Researcher: The target is a SpoVG family protein from unclassified Candidatus Peregrinibacteria, possibly just one domain of it: MTDFQISDVRIIPVHPNGGLVAFASCIINRKLYLSSIAIHKKLDGSGLRLTYPTKKGSGKDFTIFHPLEPSLSKTMEEAVFAEYQRLYD

The starting binder is a nanobody: QVQLQESGGGLVQAGGSLRVSCAASGRTLSDYNVAWFRQAPGKEREFLAAMLASNAELYGDSVRGRFTISRDYAKNSVDLQLDGLRPEDTAVYYCAAIDPRNYNLREEFFDYWGQGTQVTVSS

How does it sit?

Modeller: All structures and binding effects here are predictions, with no binder made or tested. Numbering runs sequentially along each chain, without an antibody scheme.

The binder's CDR2 lies along the target's N-terminal stretch. Its Asn55 makes a backbone hydrogen bond to Gln5, Ala56 rests on Ile6, and Leu58 on Val9. Its Glu57 hydrogen-bonds to Gln5, pairs backbones with Ile6 and forms a salt bridge with Arg30. Framework Arg64 pairs with the target's Asp8, though it also lies against the like-charged Arg10.

On the target's C-terminal helix, the binder's Leu52 meets Ala79, Tyr103 and Leu105 meet Ala82, and Phe47 and Leu105 meet Arg86. The binder's Arg106 hydrogen-bonds to the backbone of Asp89, just beyond the helix.

Researcher: With that as the baseline, what does S54G in CDR2 do?

Modeller: It is predicted to bind far worse. Ser54 only grazes the target's Phe4, Thr75 and Glu78, yet with glycine no reliable pose emerges. Such light contacts hardly explain that. Glycine may make the loop too flexible to hold its shape.

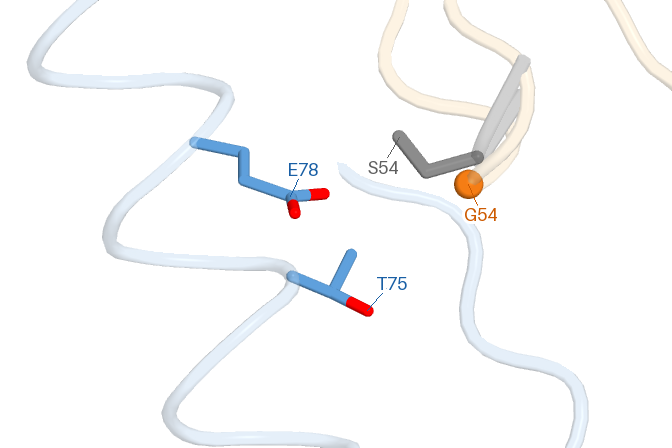
S54G near the target's Thr75 and Glu78, with the old side chain gray, the new one orange and target residues blue. Here and below, any dashes link polar atoms that lie close in one sampled model; only those that persist from model to model count as bonds in the text.

Researcher: What about L52N with N55L, both in CDR2?

Modeller: Computed binding goes down sharply, and the placement becomes uncertain. The pair puts a polar amide where leucine covered the target's Ala79, and a hydrophobic side chain at the position bonded to Gln5. Either could be responsible.

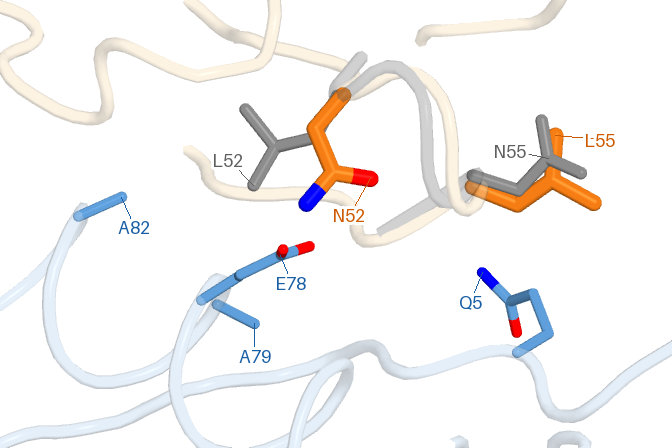
L52N and N55L laid onto the baseline pose, near the target's Gln5, Glu78, Ala79 and Ala82.

Researcher: The next round is E57D, in the same loop.

Modeller: That is expected to hurt badly, leaving no convincing pose. Aspartate keeps the charge but is one carbon shorter. I infer that it cannot reach the target's Arg30 and Gln5 while its backbone stays paired with Ile6.

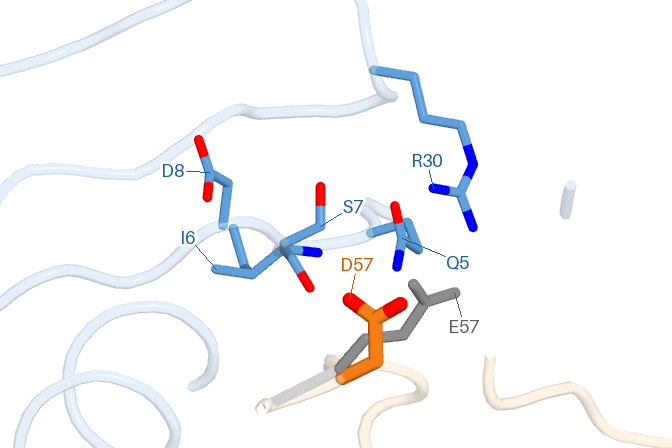
E57D superimposed on the baseline pose, with the target's Gln5, Ile6 and Arg30.

Researcher: And L52R alone?

Modeller: It is much less likely to bind, by the model, which cannot place it with confidence. Although the target's helix carries acidic residues, Leu52 sits on the small, nonpolar Ala79. A long, charged side chain probably fits that spot poorly.

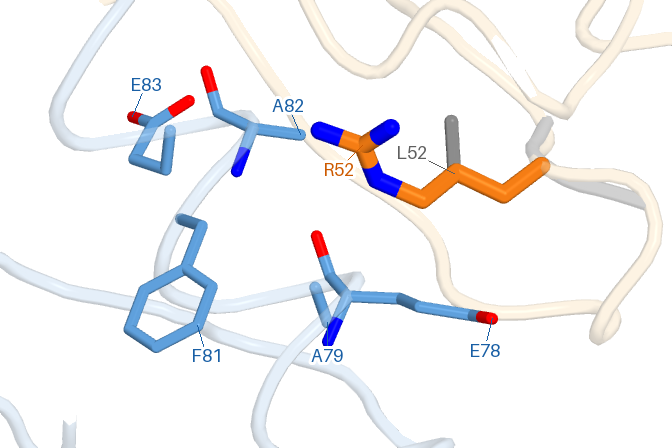
L52R laid onto the baseline pose, beside the target's Glu78, Ala79, Ala82 and Glu83.

Researcher: How do A56M and E57N fare together?

Modeller: They are predicted to bind far worse, with no dependable pose. Methionine adds bulk where alanine fits against the target's Ile6, while asparagine loses both the length and the charge that served Arg30. Given E57D, the second change might suffice, but this round cannot separate them.

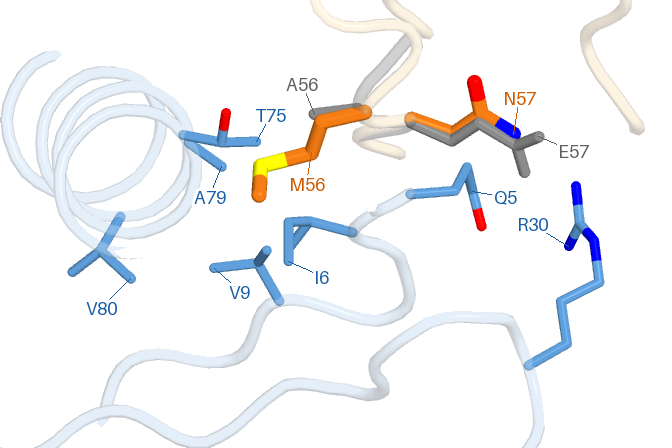
A56M and E57N overlaid on the baseline pose, near the target's Gln5, Ile6, Arg30 and Ala79.

Researcher: Take A56K with L58Y, also in CDR2.

Modeller: Computed binding goes down steeply, and no pose is trustworthy. The original residues rest on the target's hydrophobic Ile6 and Val9. Both replacements are larger and carry polar ends, so crowding or buried polarity could be the cause.

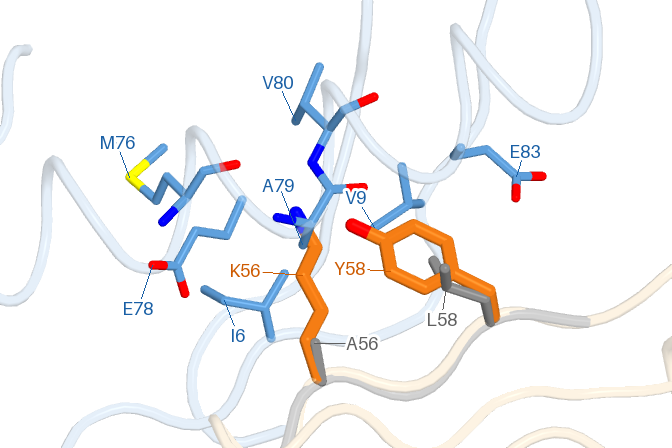
A56K and L58Y laid onto the baseline pose, with the target's Ile6, Val9, Ala79 and Glu83.

Researcher: Now L52F in CDR2, plus Y103H and R106E in CDR3.

Modeller: The combination is expected to hurt greatly, and the model finds no settled placement. It puts a rigid ring over the target's Ala79, a more polar ring at Ala82, and a negative charge where arginine bonded to the backbone of Asp89. None can be singled out.

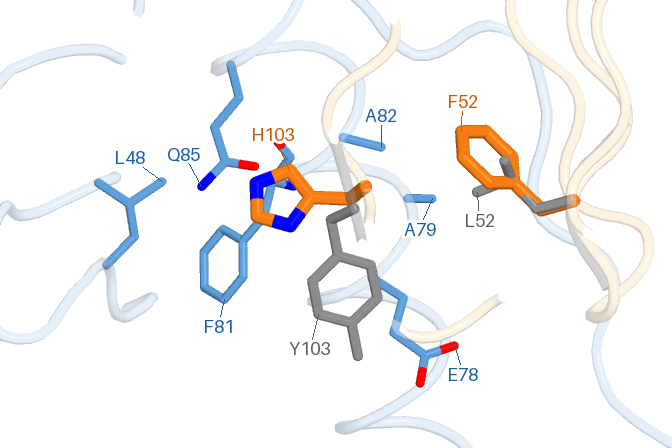
L52F and Y103H superimposed on the baseline pose, near the target's Glu78, Ala79, Phe81 and Ala82.

Researcher: What happens with Y103I and F110L, both in CDR3?

Modeller: This design is predicted to bind better. Tyr103 lay against the target's Ala82, whereas Ile103 spreads its contacts over Glu78, Phe81 and Ala82. A branched hydrocarbon seems to nest well between those helix turns. Position 110 has no lasting target contact either way, though an indirect effect remains possible. Both changes enter the baseline.

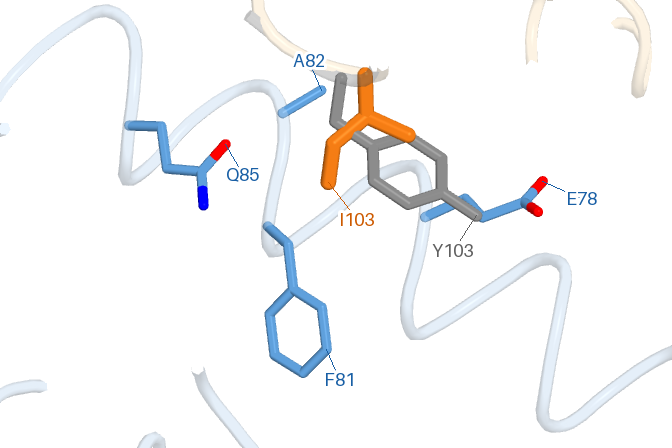
Y103I against the target's Glu78, Phe81, Ala82 and Gln85.

Researcher: On that baseline, N55D in CDR2 with L105I in CDR3?

Modeller: Computed binding goes down. Asp55 keeps the backbone bond to the target's Gln5, and Ile105 leans on Arg86 where leucine now only brushed Ala82. The binder's Leu58 gains contact with Glu83 and its Arg106 with Asp89, while its Ser54 loses Thr75. Added negative charge near the target's Asp3 might be costly, but the contacts give no clear cause. The baseline stays.

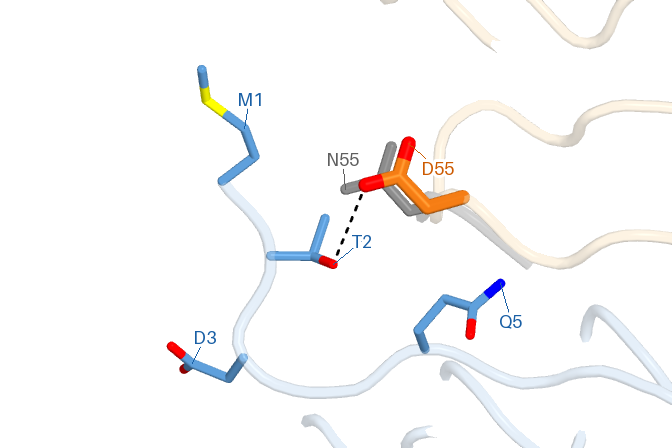
N55D beside the target's Met1, Thr2, Asp3 and Gln5.

Researcher: What does E108R in CDR3 do?

Modeller: It makes the design more likely to bind, by the model. Neither residue touches the target steadily, but the binder's Arg106 now nestles against Asp89. Reversing the charge may suit this acidic end of the target at a distance, or it may adjust the loop. Arg108 is carried forward.

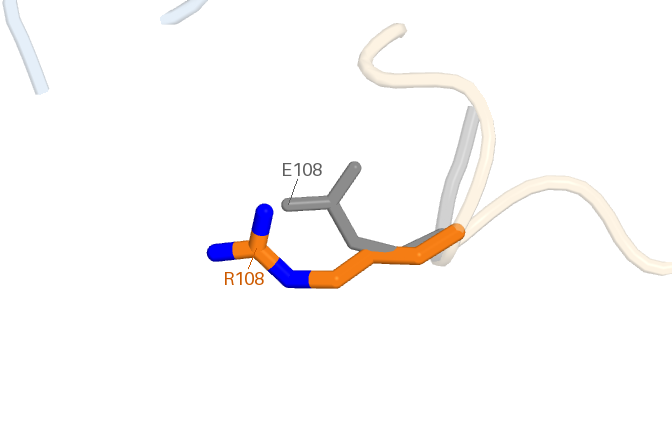
E108R, with no target residue close enough to be drawn.

Researcher: Next come A56M and E57I in CDR2, with R106Y in CDR3.

Modeller: Together they are predicted to bind far worse, without a credible pose. Isoleucine cannot reproduce glutamate's side-chain bonds to the target's Gln5 and Arg30, and tyrosine removes the positive charge beside Asp89. Methionine also enlarges an alanine that now just skims Gln5, Ile6 and Ala79. Any of these could contribute.

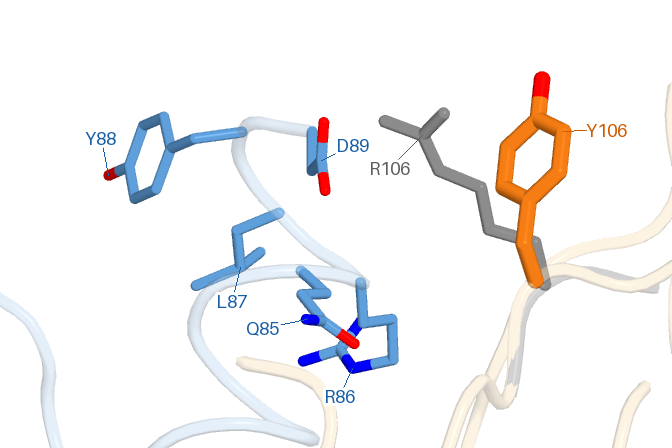
R106Y laid onto the baseline pose, near the target's Gln85, Arg86 and Asp89.

Researcher: And A56K with R106K?

Modeller: That pair is expected to hurt severely, and the pose is again unresolved. Lys106 keeps the charge but lacks arginine's broad hydrogen-bonding group for the target's Asp89 backbone. Lys56 brings bulk and charge next to Ile6. Every enlargement at 56 so far has come with other changes, so its role remains unproven.

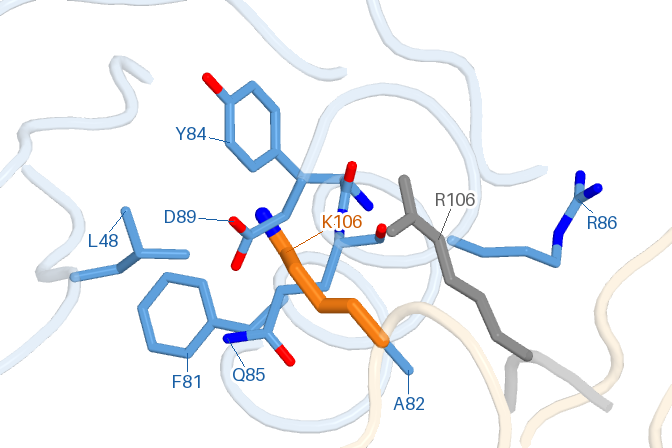
R106K overlaid on the baseline pose, with the target's Gln85, Arg86 and Asp89.

Researcher: What about L58Y by itself?

Modeller: Computed binding goes down a long way, with no reliable placement. Leu58 sits on the target's Val9, next to the helix, and a rigid aromatic ring probably cannot fit there. This change could therefore account for the earlier result with A56K.

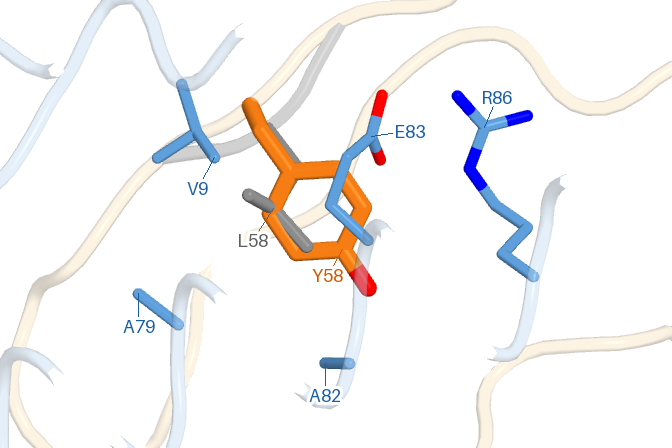
L58Y laid onto the baseline pose, among the target's Val9, Ala79, Ala82, Glu83 and Arg86.

Researcher: Consider L58M in CDR2 with I103V in CDR3.

Modeller: This variant is far less likely to bind, by the model, although it keeps a pose. Met58 holds the target's Val9 and also reaches Ala82 and Glu83, and the binder's Arg106 gains a bond to the backbone of Gln85. The shorter Val103 retains Glu78 and Ala82 but loses Phe81. That lost hydrophobic contact may outweigh the gains, or methionine's flexibility may carry its own cost.

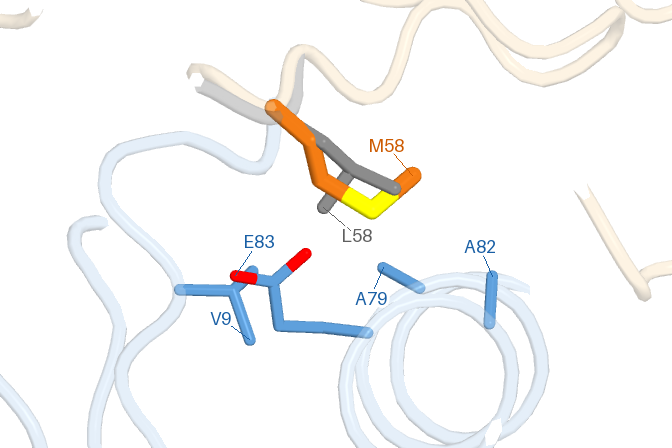
L58M near the target's Val9, Ala79, Ala82 and Glu83.

Researcher: How does N55S in CDR2 compare?

Modeller: Computed binding is about level, so the baseline keeps asparagine. Serine preserves the backbone hydrogen bond to the target's Gln5, suggesting that another small, neutral, polar residue can serve here.

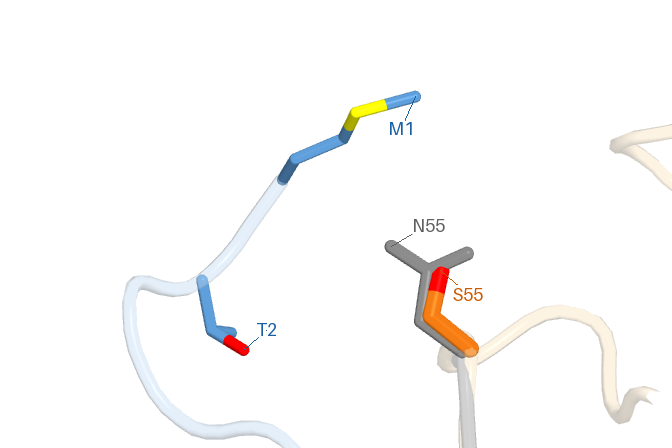
N55S beside the target's Met1 and Thr2.

Researcher: And N104D in CDR3?

Modeller: It is predicted to bind worse. Both residues only graze the target's Gln85, so the contacts do not explain the drop. With shape nearly unchanged, the likely cost is negative charge near a helix already bearing Glu78 and Glu83.

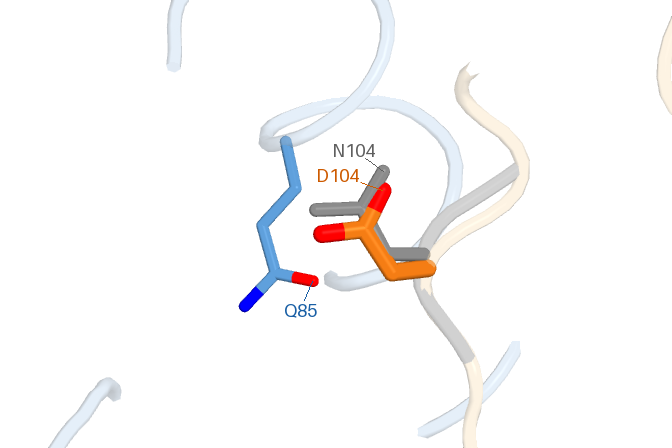
N104D next to the target's Gln85.

Researcher: What does L52V do in CDR2?

Modeller: It is expected to hurt. In this baseline, Leu52 lightly touches the target's Glu78, Ala79 and Ala82, while valine settles on Glu78. The binder's Ala53 gains contact with Thr75, its Asn55 trades the bond to Gln5 for a bond and packing with Phe4, and its Arg106 stops packing against Asp89. The shorter side chain appears to shift how the loop sits.

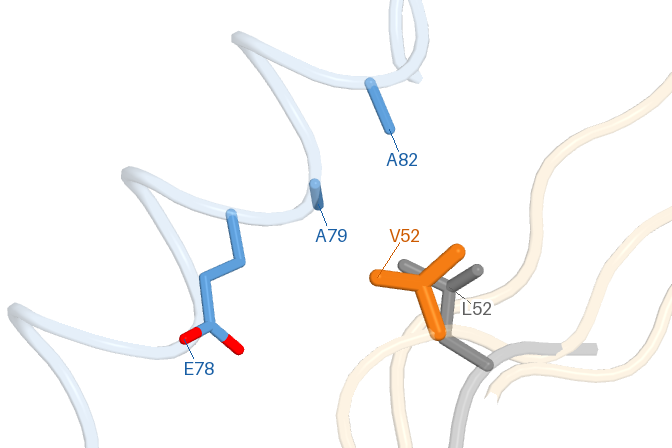
L52V beside the target's Glu78, Ala79 and Ala82.

Researcher: What about T28A in CDR1, with P100S and N104M in CDR3?

Modeller: Computed binding goes up, and all three join the baseline. Met104 lies against the target's Gln85, which asparagine only brushed, and the binder's Leu58 gains Ala82 and Glu83. A longer, uncharged side chain plausibly covers the helix better. Positions 28 and 100 make no steady target contact before or after, but they may affect loop shape, so methionine cannot take sole credit.

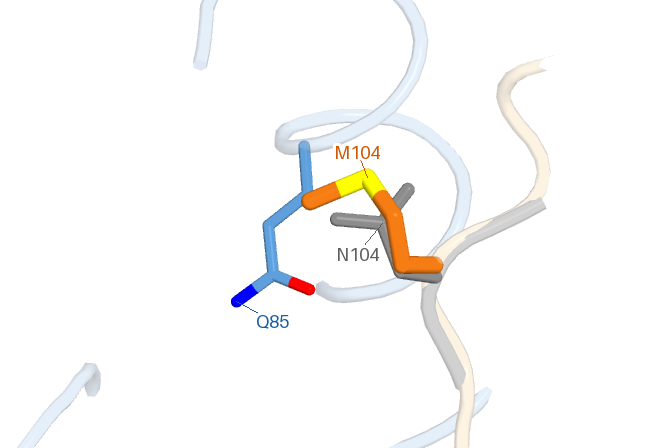
N104M against the target's Gln85.

Researcher: Which design comes out best overall?

Modeller: That one, carrying T28A, P100S, Y103I, N104M, E108R and F110L. It is predicted to bind far better than the start, with a confidently modelled interface. Its sequence is: QVQLQESGGGLVQAGGSLRVSCAASGRALSDYNVAWFRQAPGKEREFLAAMLASNAELYGDSVRGRFTISRDYAKNSVDLQLDGLRPEDTAVYYCAAIDSRNIMLRERFLDYWGQGTQVTVSS

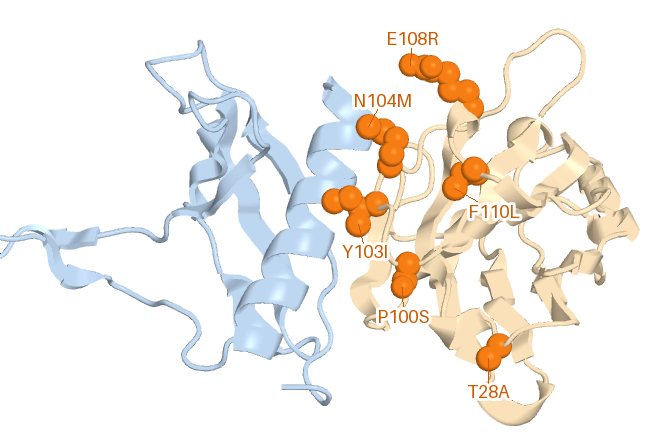
The final complex, with the target pale blue, the binder pale orange and side chains that differ from the start as orange spheres.

Researcher: So what does this target want from a binder?

Modeller: The predictions favor keeping CDR2 closely fitted. That means glutamate at 57 for the target's Gln5, Ile6 and Arg30, leucine at 52 over Ala79, and leucine at 58 between Val9 and the helix. Serine suits 54, and asparagine or serine suits 55. Alanine at 56 and arginine at 106, which bonds to the backbones of the target's Arg86 and Asp89, are worth keeping, though neither was changed alone. Framework Phe47 and Arg64 meet the target's Arg86 and Asp8, but were never varied.

The predicted gains all involve CDR3: isoleucine at 103 against the target's Phe81 and Ala82 and methionine at 104 against Gln85, each arriving with other changes, and arginine at 108. The predictions argue against glycine at 54, a shorter acid at 57, an aromatic ring at 58, arginine or valine at 52, and negative charge at 104 or 108.